# Reading a minibinder's interface with a DUF465 protein

The starting design is a 72-residue minibinder that lays two helices and their connecting loop against a largely helical surface of its target, a bacterial DUF465 domain-containing protein. All structures and binding effects described here are computed, not measured.

Target sequence: MKEQEIVELLKKENDEFRKLSEEHRSLDMVLAEIDNKRYLTQEEEIERKKIQKQKLMKKDQMAALVRKYKKSHSLN

Starting design: SPEFRAIANFLRKMIRILIRIYESRPGPSASLVRLMANFVTLADKHLPPDDPPRRELKRAHKQAKEILQASQ

Predicted structure:
């Protein structure tokens, strides 16, 4: 089963994964809006870094759920 | 419930960021107004009616729409 198929299954069946996916997309959209400006102020740069960190953390949490799914189903 | 607290806290943070973006720029873009609208929907779903960030976002979104519409 391809990883993308596992991701789509988890979005459908796992509430925690679906919430993480929605949060990750929300962070991505906000980051894109910040980056619409060519030059950022120092305050905007600090906020952008915080958003990037949160986005990475959400991505890592989703990856952990995918690995858990693979492990549970490879033991069958 | 920790899941409900985590979602609400996350959403409040995103709302504060959107409001700072809106306040820091001379005028709202169409993309910002659409993004604010998306977050209004999320706020209605996950935050109580009297939540200060929710109320502030709704006010800012209304203002942003009026400014964008007036910028012919």
């Amino acid at each position: 089963m391809k990883e993308q198929e596992i991701v789509e299954l988890l979005k459908k069946e796992n509430d925690e994964f679906r919430k993480l996916s929605e949060e990750h997309r929300s962070l991505d959209m906000v980051l894109a809006e910040i980056d619409n400006k060519r030059y950022l102020t120092q305050e905007e740069e600090i906020e952008r870094k915080k958003i990037q960190k949160q986005k990475l953390m959400k991505k890592d949490q989703m990856a952990a759920l995918v690995r858990k799914y693979k492990k549970s189903h490879s033991l069958n | 419930s920790p899941e409900f607290r985590a979602i609400a806290n996350f959403l409040r943070k995103m709302i504060r960021i959107l409001i700072r973006i809106y306040e820091s720029r001379p005028g709202p873009s169409a993309s910002l107004v659409r993004l604010m609208a998306n977050f209004v929907t999320l706020a209605d779903k996950h935050l109580p009616p009297d939540d200060p960030p929710r109320r502030e976002l709704k006010r800012a979104h209304k203002q942003a729409k009026e400014i964008l519409q007036a910028s012919q």

Binder F10, M14, L35 and F39 cover a patch around target L27 and V30, while binder R25, S29 and S31 make polar contacts with target E33. Each mutant alters the working design, meaning the best binder so far.

## R25->W

Q: What does tryptophan do in place of this loop arginine?

A: It is predicted to diminish binding. Arginine forms a salt bridge with target E33 and hydrogen-bonds to the backbone of E33 and I34. Tryptophan probably cannot replace that network, and the mutant has no reliable placement.

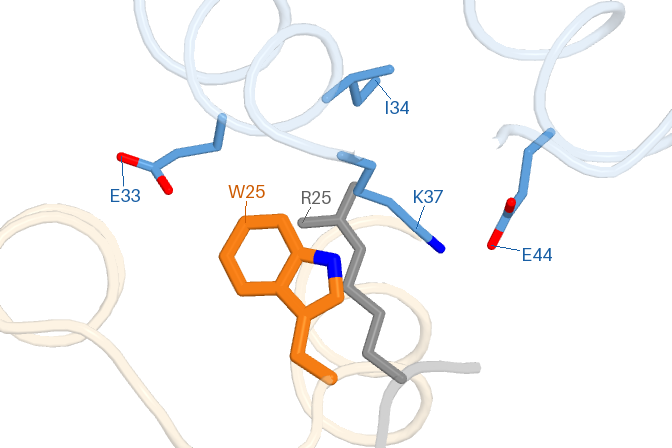
R25->W near target E33, I34, K37 and E44, with the old side chain gray, the new one orange and target residues blue. Here and below, any dashes link polar atoms that lie close in one sampled model; some don't hold up in repeat predictions, and the text doesn't count them.

## F10->T and L35->D

Q: What if helices 1 and 2 each take a polar residue?

A: The mutant scores below the working design. Binder F10 rests on target E23, S26 and L27, and L35 on M29, V30 and E33. The new arrangement is uncertain; lost packing or an acid near E33 could be responsible.

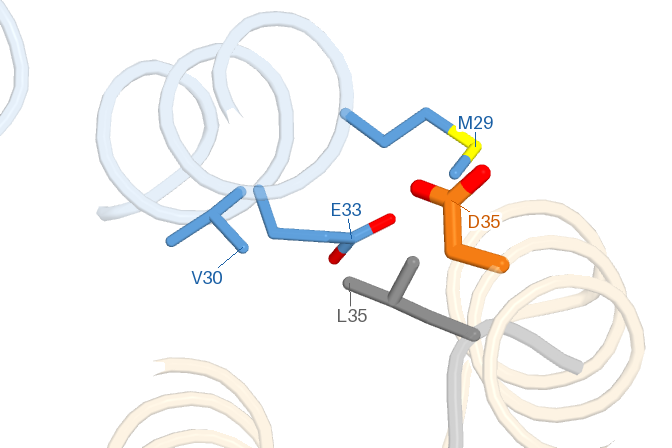
L35->D beside target M29, V30 and E33.

## F39->L

Q: How does leucine compare with phenylalanine in helix 2?

A: The predicted effect is negative. The ring covers target S26 and V30, which smaller leucine may reach less well, though its contacts cannot be assigned.

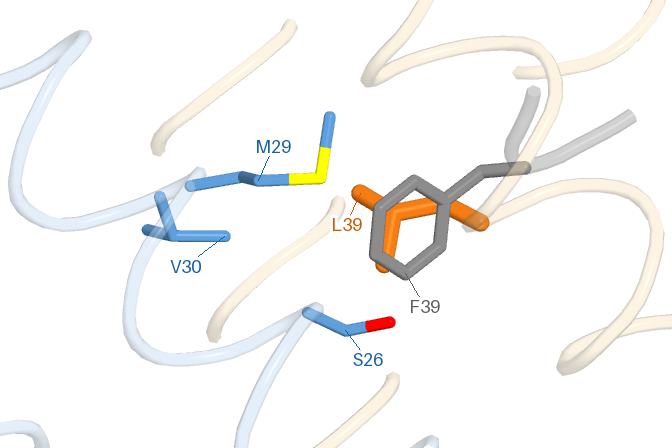
F39->L beside target S26, M29 and V30.

## F4->D

Q: What happens with an acid early in helix 1?

A: The mutant scores about level and is not kept. F4 has no stable target partner. Aspartate pairs with target K19, but binder R25 loses its hydrogen bond to the target E33 backbone, perhaps offsetting the gain.

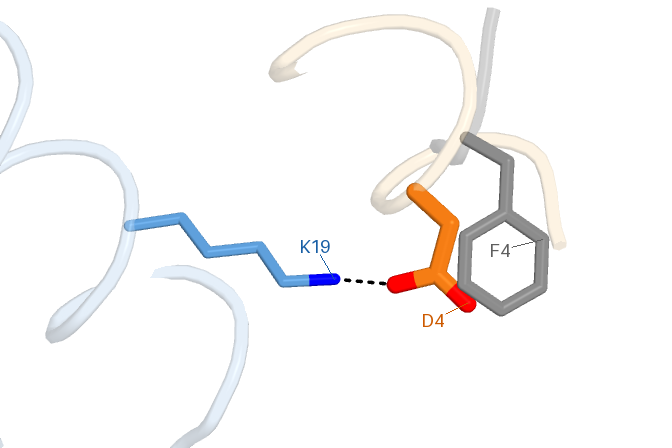
F4->D beside target K19.

## I7->F

Q: How does an aromatic ring fare here in helix 1?

A: It is predicted to boost binding and joins the working design. Isoleucine touches target K19, whereas phenylalanine also reaches E23. The carbon stems of these charged residues plausibly offer the ring a packing surface.

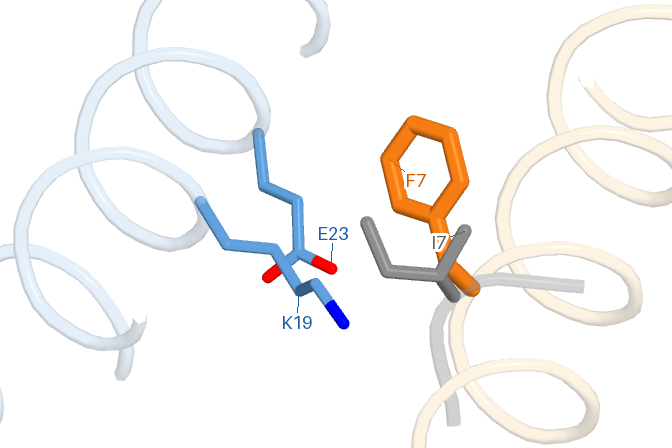
I7->F beside target K19 and E23.

## S31->N

Q: What follows from exchanging polar residues in helix 2?

A: The predicted effect is strongly negative. Serine hydrogen-bonds to target E33. The longer amide may not fit that geometry, but no dependable complex emerges to show it.

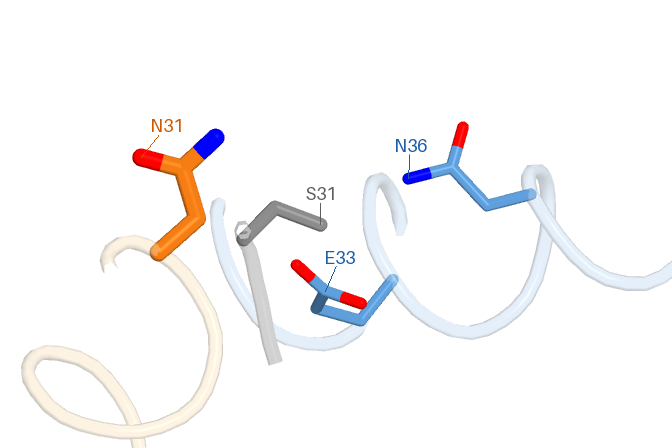
S31->N beside target E33 and N36.

## R20->E and R25->E

Q: What does reversing charges in helix 1 and the loop do?

A: It is predicted to diminish binding sharply. Binder R20 pairs with target E47, and binder R25 with E33. Glutamates would probably repel those acids, although the mutant's position is unresolved.

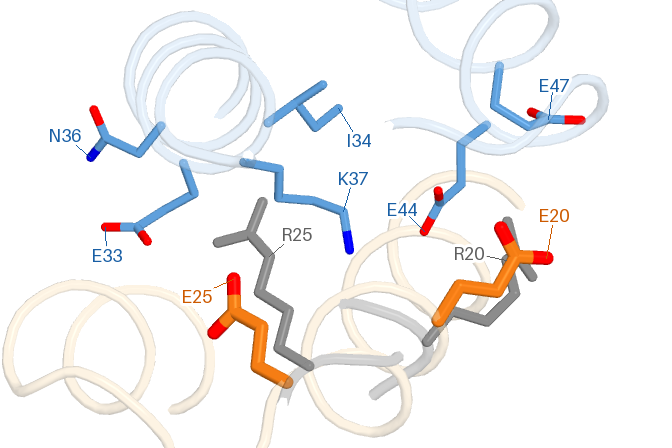
R20->E and R25->E among target E33, I34, N36, K37, E44 and E47.

## E3->L and Q69->A

Q: What if both ends of the binder become less polar?

A: This mutant scores far above the working design and replaces it. In helix 1, E3 only grazes target K19, while leucine lies against D15, E16 and K19. Binder F7 also gains target E22, though contacts with I34 lapse. Position 69 in helix 3 has no lasting contact either way, and the pair alone cannot apportion credit.

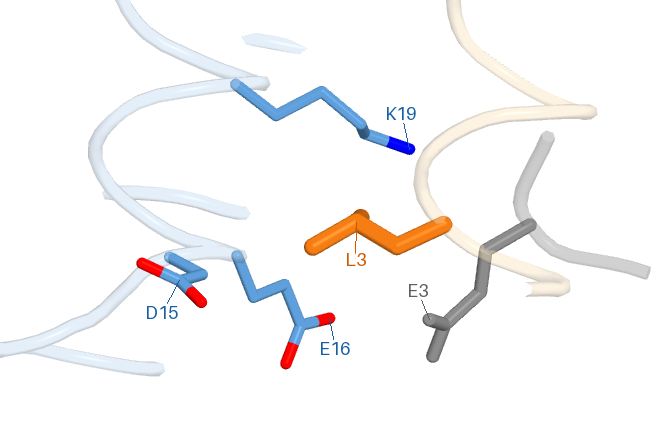
E3->L beside target D15, E16 and K19.

## M14->F and F39->V

Q: Suppose helix 1 gains a ring while helix 2 gives one up?

A: The predicted effect is strongly negative. Binder M14 meets target L27, and F39 meets S26 and V30. Crowding at 14 or a gap at 39 is plausible, but the mutant cannot be placed with confidence.

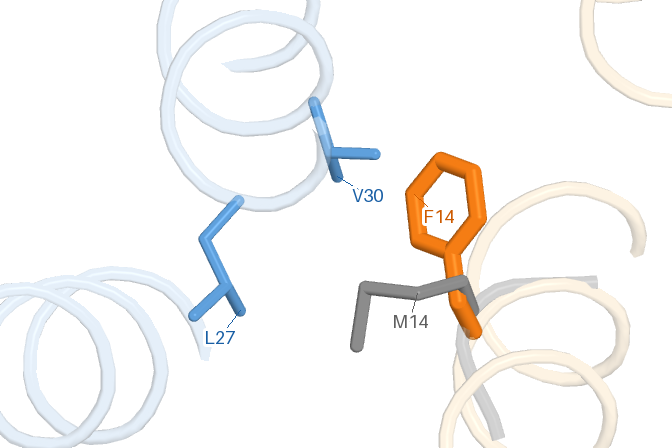
M14->F laid onto the earlier design's pose, beside target L27 and V30.

## L3->E and I67->E

Q: How do glutamates in helices 1 and 3 fare?

A: Together they score far below the working design. Position 3 lets go of target D15, E16 and K19, and binder F7 loses target E22. Position 67 holds no steady target contact, though a charge there might disturb the binder's fold.

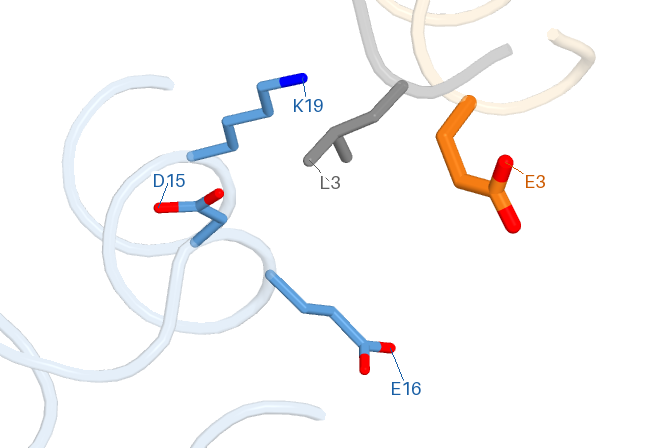
L3->E beside target D15, E16 and K19.

## M14->Q and N38->E

Q: What about glutamine in helix 1 with glutamate in helix 2?

A: The pair is predicted to diminish binding greatly. Methionine's packing against target L27 gives way to glancing contacts with L27, V30 and Q54. Position 38 trades a faint touch on target M29 for a salt bridge to the target's R25. Lost nonpolar packing may outweigh that bridge.

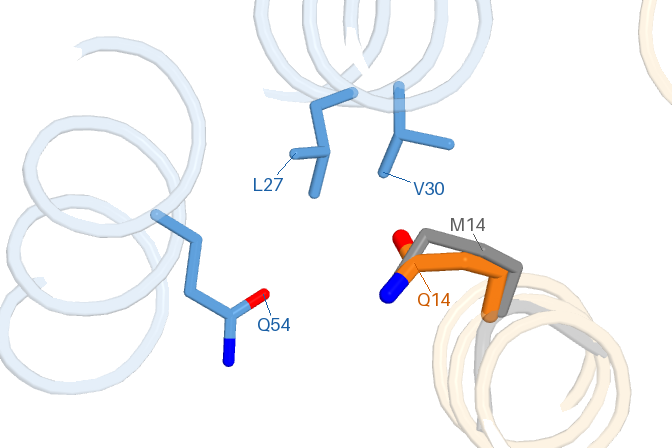
M14->Q beside target L27, V30 and Q54.

## L3->E

Q: What does this helix 1 mutation do alone?

A: It scores far below the working design. Leucine's packing shrinks to a brush with target K19, and binder F7 loses K19. Because A69 remains, this isolates the value of L3, which probably supplies packing without putting an acid beside target D15 and E16.

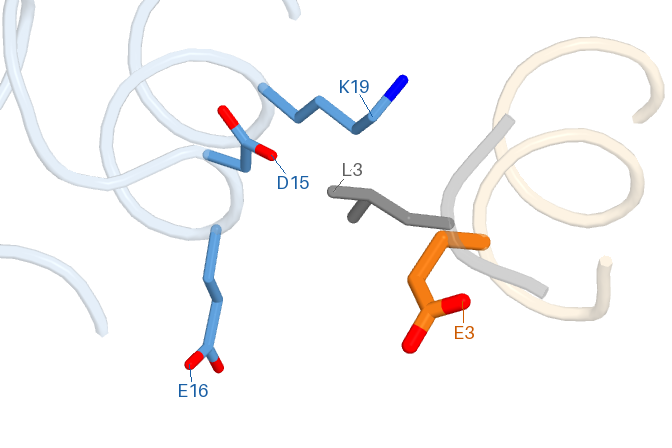
L3->E near target D15, E16 and K19.

## F10->W

Q: How does a larger ring do in the middle of helix 1?

A: Its predicted effect is large and negative. Phenylalanine fits against target E23, S26 and L27. Tryptophan may be too bulky there, although its placement is unreliable.

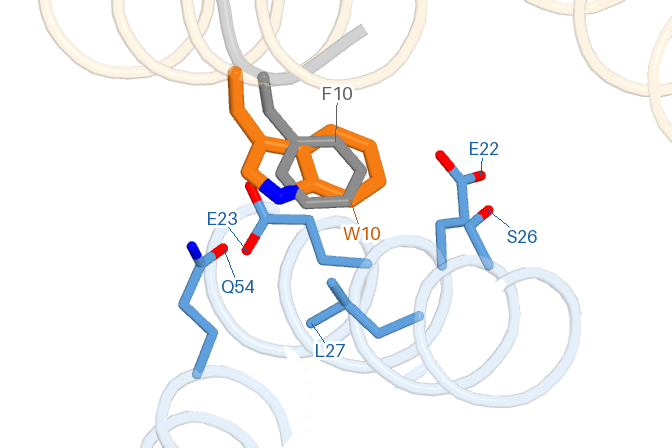
F10->W among target E22, E23, S26, L27 and Q54.

## P26->R and S29->T

Q: What comes of changing two loop residues?

A: The mutant scores far below the working design. Serine's hydrogen bond to target E33 fades to a marginal contact, and neither residue at 26 steadily engages the target. Losing proline might also loosen the loop.

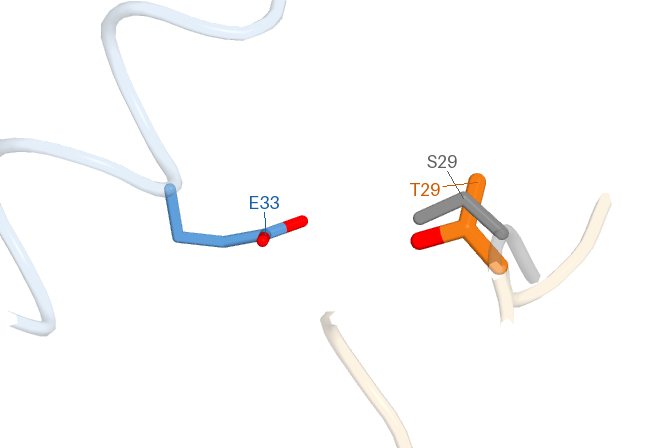
S29->T beside target E33.

## F7->R and S31->T

Q: And arginine in helix 1 with threonine in helix 2?

A: They are predicted to diminish binding severely. Binder F7 spans target K19, E22 and E23, while S31 hydrogen-bonds to E33 and N36. With no trustworthy complex, either the missing ring or threonine's extra methyl could be the cause.

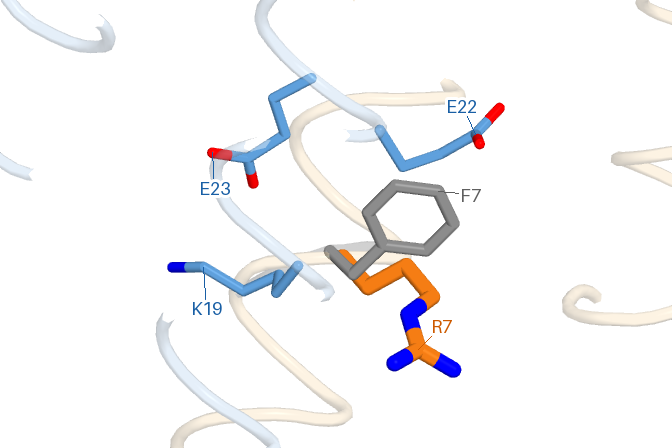
F7->R laid onto the earlier design's pose, beside target K19, E22 and E23.

## F4->D

Q: What does this aspartate do with L3, F7 and A69 present?

A: Here the predicted effect is positive, and the mutation is kept. Where F4 has no steady partner, D4 again pairs with target K19, despite the like charge of nearby D15. Binder L42 gains target E22, while L3 loses D15. Neighbouring L3 and F7 may make the bridge more useful, but the contacts do not settle why the outcome differs.

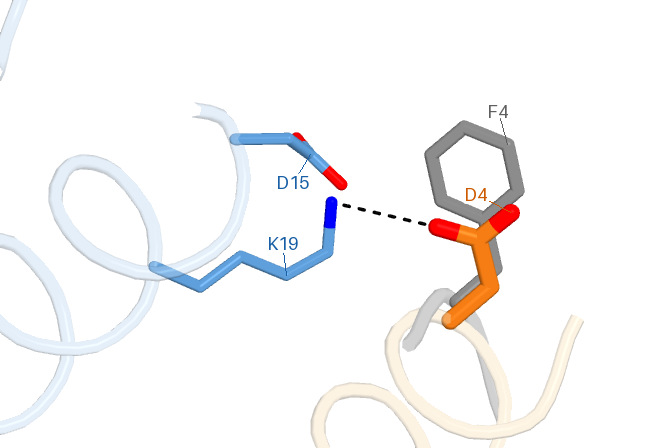
F4->D beside target D15 and K19.

## What this target wants

The best design carries E3->L, F4->D, I7->F and Q69->A. It scores far above the start, with a confidently predicted interface.

Final design: SPLDRAFANFLRKMIRILIRIYESRPGPSASLVRLMANFVTLADKHLPPDDPPRRELKRAHKQAKEILAASQ

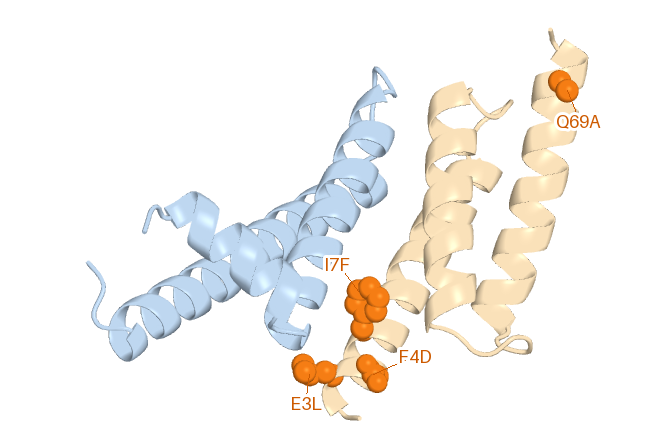
The final complex, with the target pale blue, the binder pale orange and side chains that differ from the start as orange spheres.

The predictions favor a nonpolar centre of binder F10, M14, L35 and F39 around target L27 and V30, extended by leucine at 3 and phenylalanine at 7 against the target's charged side chains. Around it, they favor arginines at 20 and 25 facing target E47 and E33, a small serine at 31 and, in the final setting, aspartate at 4 facing target K19.

They disfavor acids at binder position 3 or in place of the arginine pair, tryptophan at 10 or 25, and shrinking F39. Polar replacements in the centre and changes to loop residues P26 and S29 also look best avoided, though that evidence comes only from paired mutations.